The target is a DNA mismatch repair protein, or possibly one domain of it, from an unclassified tailed virus of the class Caudoviricetes. Its binding site combines a helix face with the exposed edge of a neighbouring strand.

Target sequence: MDIRSKVFETVENAVNNDKRYNEYFIIVRGDGFYYVVGKDAITLRLILDLNSCKDMVSFASDKLDEILSKIIRNGFRVAIIPIK

The binder is a nanobody, numbered sequentially along its chain, and it starts as: QVQLVESGGGLVQAGGSLRLSCAASGRTISTYGMGWFRQAPGKEREFVAAIPGFSDSTYYADSVKGRFTISRDNAKNTVYLQMNSLKPEDTAVYYCAAAPEGVVLVREPSEVAYWGQGTQVTVSS

This is the structural model for those sequences.
């Protein structure tokens, strides 16, 4: 299963197991990278002023503090979950 | 099971300083959103400061910005609140708070999964 499919499934399973995740901006933690998919990816591209049309955004682990701060400043509640 | 135990409260004159500690046990705090809330008599519990899981960024209520500092020592599994330039209005019971697993920031009481017992801070004029 490719990385995109694993990330989408991880998010779907998390929300199905705990409906509180519907209230959160969800970041998926992988090995060396973080991933954001779906509507949250669209939101993140707007926050970061990116012109990609992809429904997944990835970033290296050393970018987390910068990116997380921007998401929080924009008023989102954030969860980070490990890739499954 | 996460347990949070606050300490460092007490009586202090206006303009003084206190440092609160929140020792956590049961799980490491590095992946938890951690925070401090306070409750004055007759008021609802209000947000004071937060530090996210996975990050060293810090967030403050407007009323305490520039005077209070939240920090974390992951090796000691402890969160601190350094309170400087204390005012009588800061008098309250201060509570350490932890988010549910996965949730990286707590700024509302309804988001909190674990509370400490609270420590009284009294600032005399």

Initially, the binder's CDR2 loop lies against the target helix around Asp65, Leu68, Ser69 and Ile72. CDR3 pairs with the strand through backbone hydrogen bonds to target Val78 and Ile80, and binder Glu111 forms a salt bridge with target Arg77. Every structure and binding outcome here is a computational prediction, and none is measured. Each candidate is made from the current lead, the best design up to that point.

## Candidate 1: F54V

This substitution shrinks Phe54 in CDR2, whose ring rests against target Arg29 and Ile80. Under F54V, the interface is predicted to become weaker. The variant has no reliable bound structure, but valine is probably too short to cover both residues as the ring does.

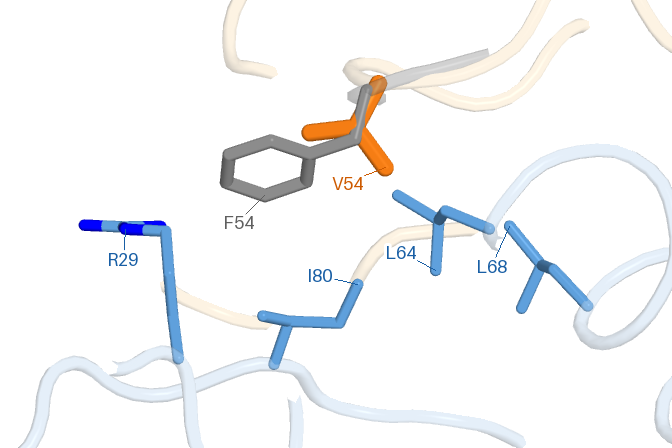
F54V beside target Arg29, Leu64, Leu68 and Ile80, with the old side chain in gray, the new one in orange and the target's residues in blue. In every panel, a dashed line is a polar contact in that particular model; only those that persist from model to model count as bonds in the text.

## Candidate 2: G102H

Gly102 in CDR3 offers only a backbone hydrogen bond to target Ile80. The binder with G102H is expected to bind far more avidly than the current lead, and it takes over that role.

Histidine keeps the bond, adds another from its side chain to the Ile80 backbone, and lies against target Tyr21, Ile81 and Pro82. Its flat, polar ring apparently suits a spot that offers both packing surface and an exposed backbone group.

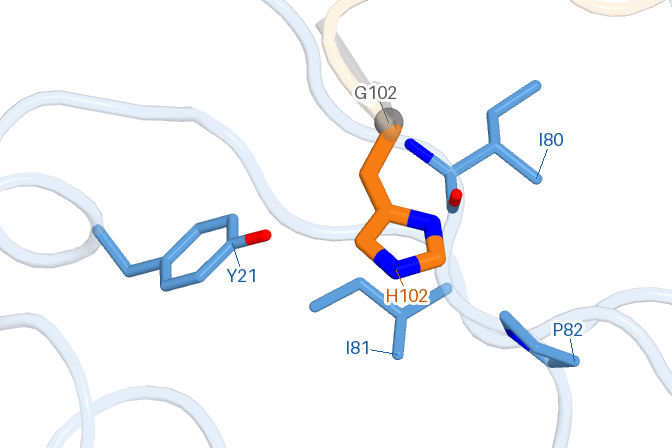
G102H with target Tyr21, Ile80, Ile81 and Pro82.

## Candidate 3: S55R

Ser55 in CDR2 hydrogen-bonds to target Asp65. Next to the current lead, the S55R variant binds far worse in the prediction. No dependable pose emerges. Although arginine complements aspartate in charge, it may be too long for a place where serine already reaches its partner.

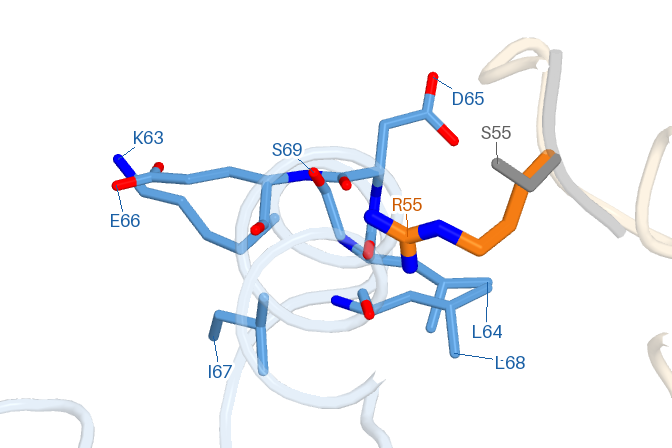
S55R laid onto the earlier design's pose, near target Leu64, Asp65, Leu68 and Ser69.

## Candidate 4: V104Y

Val104 in CDR3 nestles among target Leu68, Val78 and Ile80, and its backbone pairs with Val78. Engineered into the current lead, Y in place of V at this position is predicted to loosen binding sharply. The complex cannot be placed with confidence, and the likely difficulty is fitting a large ring between helix and strand.

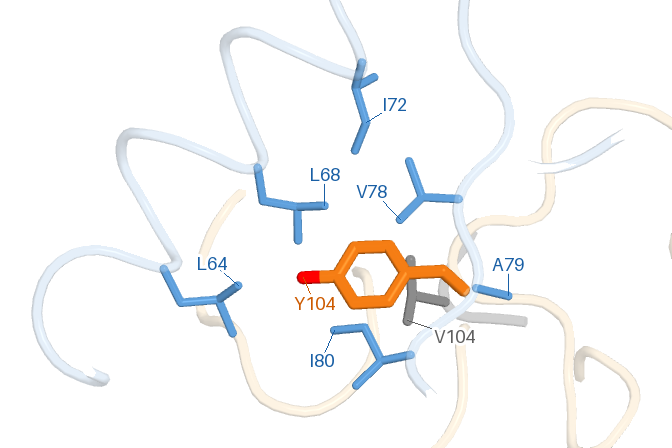
V104Y overlaid on the earlier design's pose, among target Leu68, Ile72, Val78 and Ile80.

## Candidate 5: V103Y

The adjacent binder residue, Val103, leans on target Tyr24. I'd call V103Y a heavy loser for predicted binding. Its bound arrangement is uncertain. Two tyrosines can stack, but the extra bulk here may push CDR3 away from the strand it pairs with.

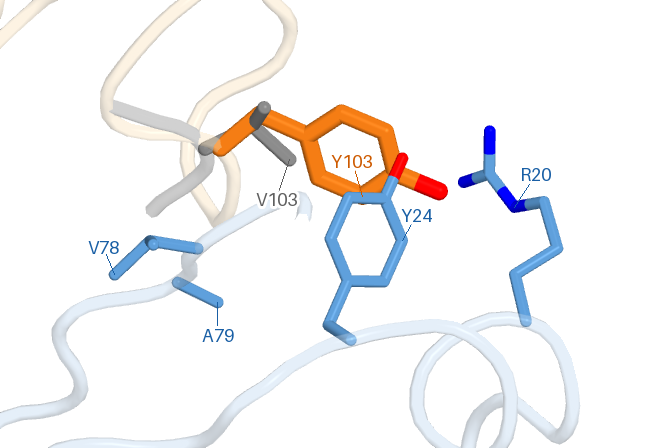
V103Y superimposed on the earlier design's pose, with target Arg20, Tyr24, Val78 and Ala79.

## Candidate 6: D56I

Asp56 in CDR2 only grazes target Asp65. Under D56I, the modelled interface becomes neither appreciably stronger nor weaker, so the lead stays as it is.

Ile56 hydrogen-bonds to Asp65 through its backbone, while binder Pro52 loses contact with target Leu68. The gain and loss may cancel, and removing a negative charge near Asp65 brings no evident net benefit.

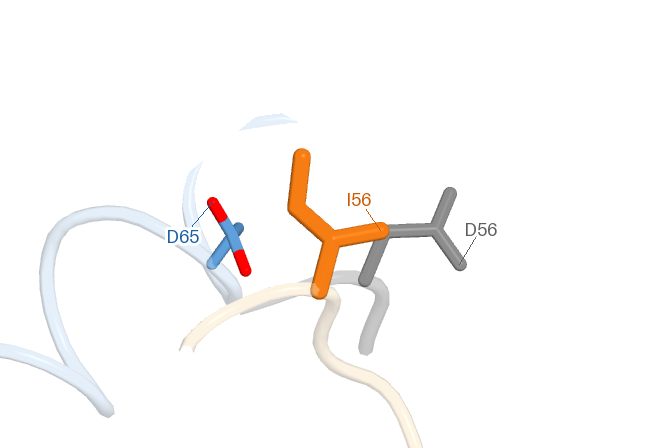
D56I next to target Asp65.

## Candidate 7: Y59H

Tyr59 in CDR2 covers target Ile72. The binder with Y59H is predicted to bind much less avidly than the current lead. There is no trustworthy pose to inspect, though a smaller, more polar ring is plausibly a poor cover for this hydrophobic side chain.

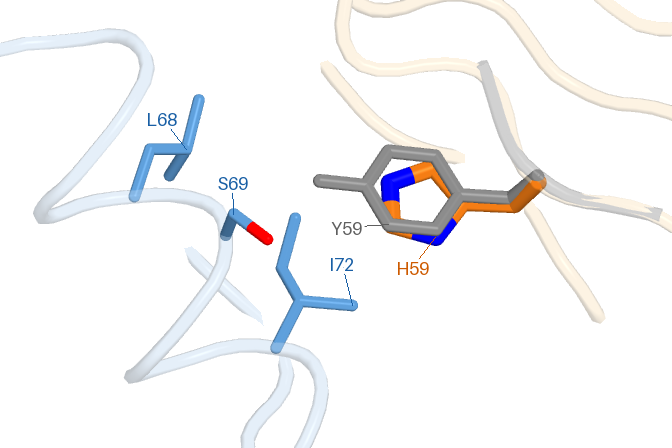
Y59H placed on the earlier design's pose, facing target Leu68, Ser69 and Ile72.

## Candidate 8: H102L

Binder His102 touches target Tyr21, Ile81 and Pro82 and bonds to Ile80 through both backbone and side chain. Next to the current lead, the H102L variant is computed to bind far worse. Its pose is unreliable. Leucine has neither a flat ring nor a hydrogen-bonding side chain, which suggests that histidine's advantage over glycine goes beyond filling space.

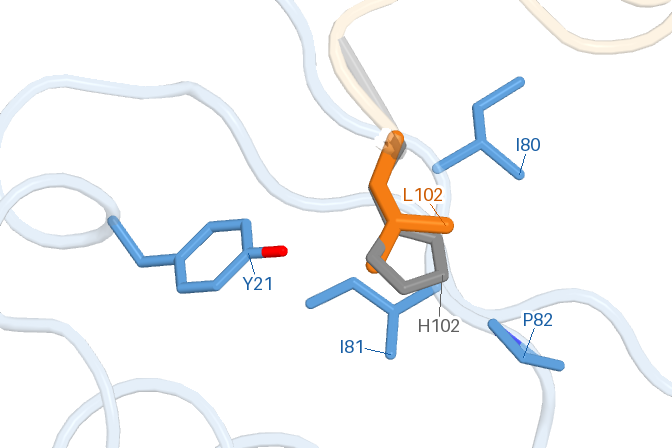
H102L with target Tyr21, Ile80, Ile81 and Pro82.

## Candidate 9: R107Y

Arg107 in CDR3 brushes target Ile72 and Phe76. Engineered into the current lead, R107Y loosens predicted binding. Tyrosine keeps only a glancing contact with Ile72, and such marginal contacts do little to explain the loss.

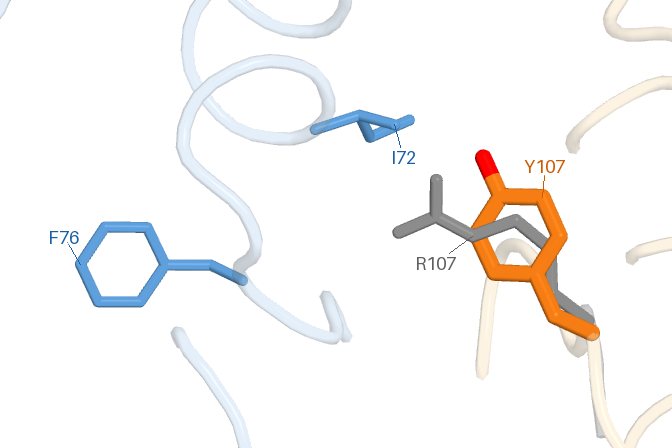
R107Y near target Ile72 and Phe76.

## Candidate 10: P52V

Pro52 in CDR2 sits against target Leu68. I'd call P52V a big winner for predicted binding, and it joins G102H in the new lead.

Val52 contacts target Ile72 instead, and the hydrogen bond from binder Ser55 to target Asp65 disappears. That exchange hardly accounts for so large a gain. One possibility is that removing proline's backbone constraint lets the loop settle better against the helix.

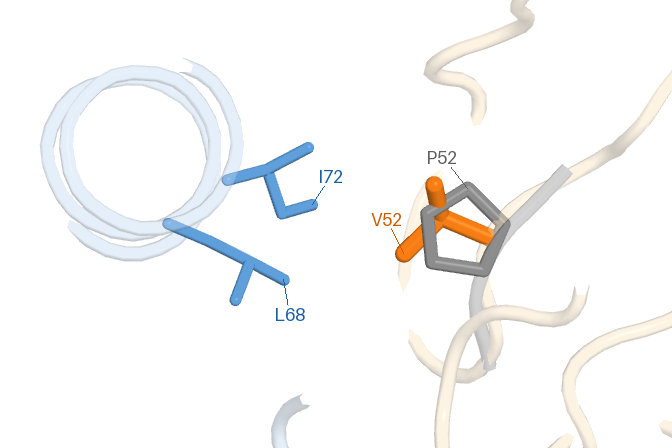
P52V beside target Leu68 and Ile72.

## Candidate 11: V104M

Binder Val104 still contacts target Leu68, Val78 and Ile80 and pairs with the Val78 backbone. Under V104M, the interface is expected to become much weaker.

Methionine loses Leu68 but keeps the other contacts, and the Ser55 bond to target Asp65 returns. A long, flexible side chain seems to fit this hollow less well than compact valine.

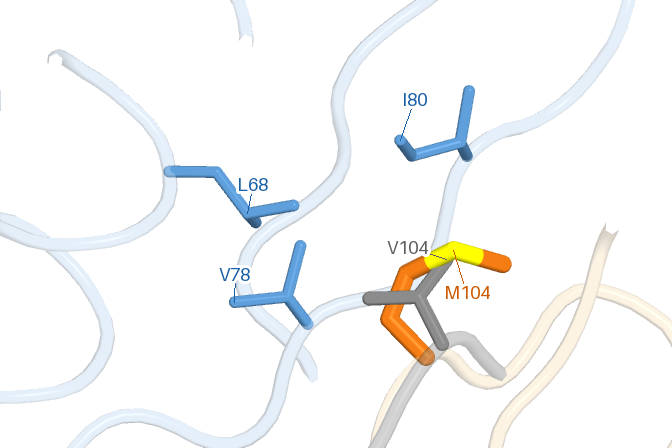
V104M among target Leu68, Val78 and Ile80.

## Candidate 12: V104I

This substitution adds one carbon to Val104, in the same cluster of target Leu68, Val78 and Ile80. The binder with V104I should, by prediction, bind less avidly than the current lead.

Isoleucine retains all of valine's contacts, and binder Ser55 again bonds to target Asp65, so no missing contact explains the drop. Taken with tyrosine and methionine, it suggests a tight size limit, with the closest match to valine costing least.

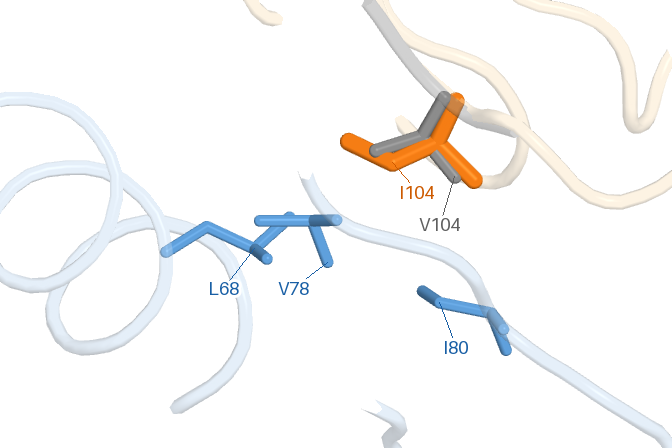
V104I among target Leu68, Val78 and Ile80.

## Candidate 13: E101R

Glu101 in CDR3 makes only fleeting contact with target Tyr21. Next to the current lead, the E101R variant is predicted to bind far worse.

Arginine touches Tyr21 just as lightly, but binder His102 loses its side-chain bond to the target's Ile80 backbone. Glu101 may help position its neighbour, or the charge reversal may be unfavourable beside a site bearing several arginines.

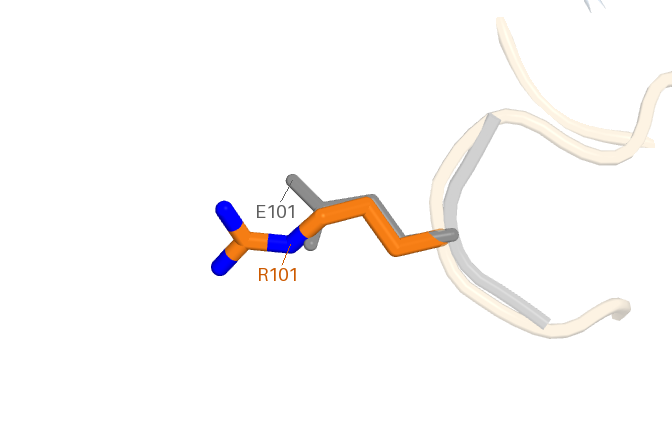
E101R, with no target residue close enough to be drawn.

## Candidate 14: S57L

Ser57 in CDR2 initially hydrogen-bonds to target Ser69, but has no stable partner in the current lead. Engineered into that lead, S57L tightens binding in the model and is carried forward with G102H and P52V.

Leucine lies across target Asp65, Leu68 and Ser69, and binder Ser55 regains its bond to Asp65. The benefit probably comes from replacing an idle polar group with one that reaches and covers the helix surface.

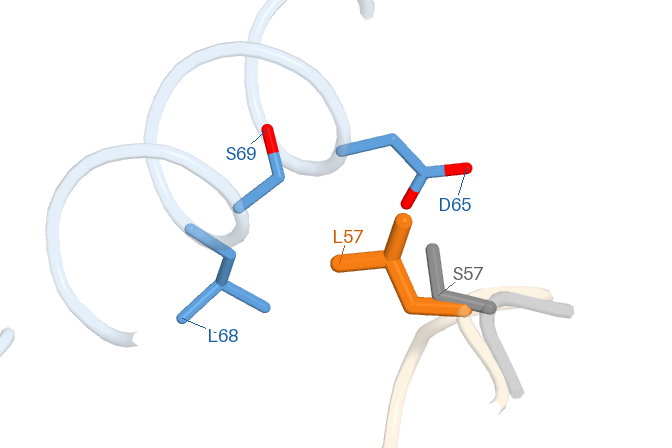
S57L against target Asp65, Leu68 and Ser69.

## Candidate 15: G53V

Gly53 in CDR2 just skims target Leu68. I'd call G53V a loser for predicted binding.

Val53 finds no lasting partner, although binder Val104 picks up target Ala79. The contacts leave the loss unexplained, but the loop may need a backbone shape that glycine adopts more easily.

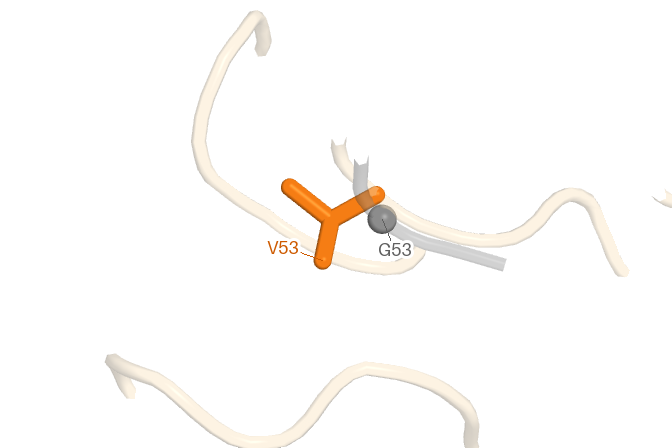
G53V, with no target residue near enough to appear.

## Candidate 16: S55R

The substitution at Ser55, which hydrogen-bonds to target Asp65, is now repeated with Val52 and Leu57 present. Under S55R, the interface is predicted to become far weaker than the current lead's.

This time arginine forms a salt bridge with Asp65, lies against target Leu64 and Asp65, and bonds to the backbone of target Ser61. These attractive-looking contacts do not explain the result. Since arginine fares badly in both backgrounds, accommodating it probably costs more than they return.

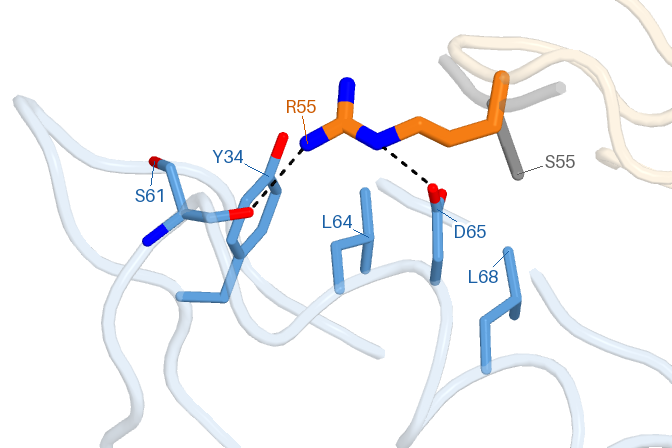
S55R with target Tyr34, Ser61, Leu64, Asp65 and Leu68.

## The overall best design

The best design carries P52V+S57L+G102H. It has a confidently modelled interface and is predicted to bind far better than the starting nanobody.

Final sequence: QVQLVESGGGLVQAGGSLRLSCAASGRTISTYGMGWFRQAPGKEREFVAAIVGFSDLTYYADSVKGRFTISRDNAKNTVYLQMNSLKPEDTAVYYCAAAPEHVVLVREPSEVAYWGQGTQVTVSS

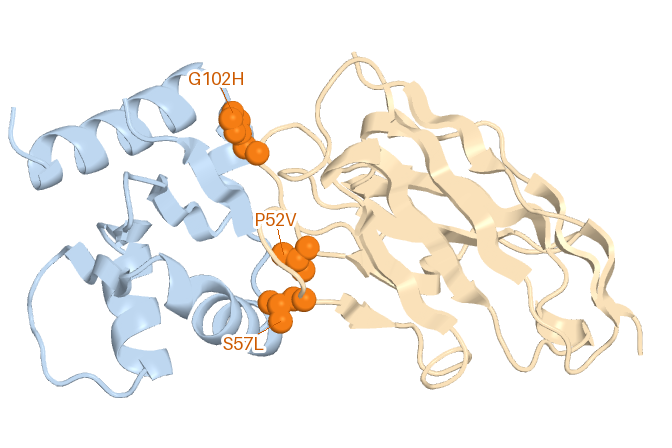
The whole final complex, with the target in pale blue, the binder in pale orange and the side chains that differ from the start as orange spheres.

## What this target wants

Along the target strand, the predictions favor a CDR3 that pairs with the Val78 and Ile80 backbone. Binder position 102 does best with histidine, which combines packing on target Tyr21 and Pro82 with an extra hydrogen bond. Positions 103 and 104 favor compact valines, the first against Tyr24 and the second against Val78 and Ile80. Binder Leu105 on Ile72 and the Glu111 salt bridge to Arg77 persist, though neither is tested by substitution.

In CDR2, the predictions favor large aromatics at 54, over target Arg29 and Ile80, and at 59, over Ile72. They also favor a small hydrogen-bonding serine at 55 and a leucine at 57 to cover the helix. Valine is preferred to proline at 52, perhaps for loop shape, since its own contact is not evident in the final model.

The changes to avoid are extra bulk at binder positions 103 and 104, smaller side chains at 54 and 59, leucine at 102 and arginine at 55 or 101. Gly53 and Arg107 also seem worth keeping, despite how lightly they touch the target.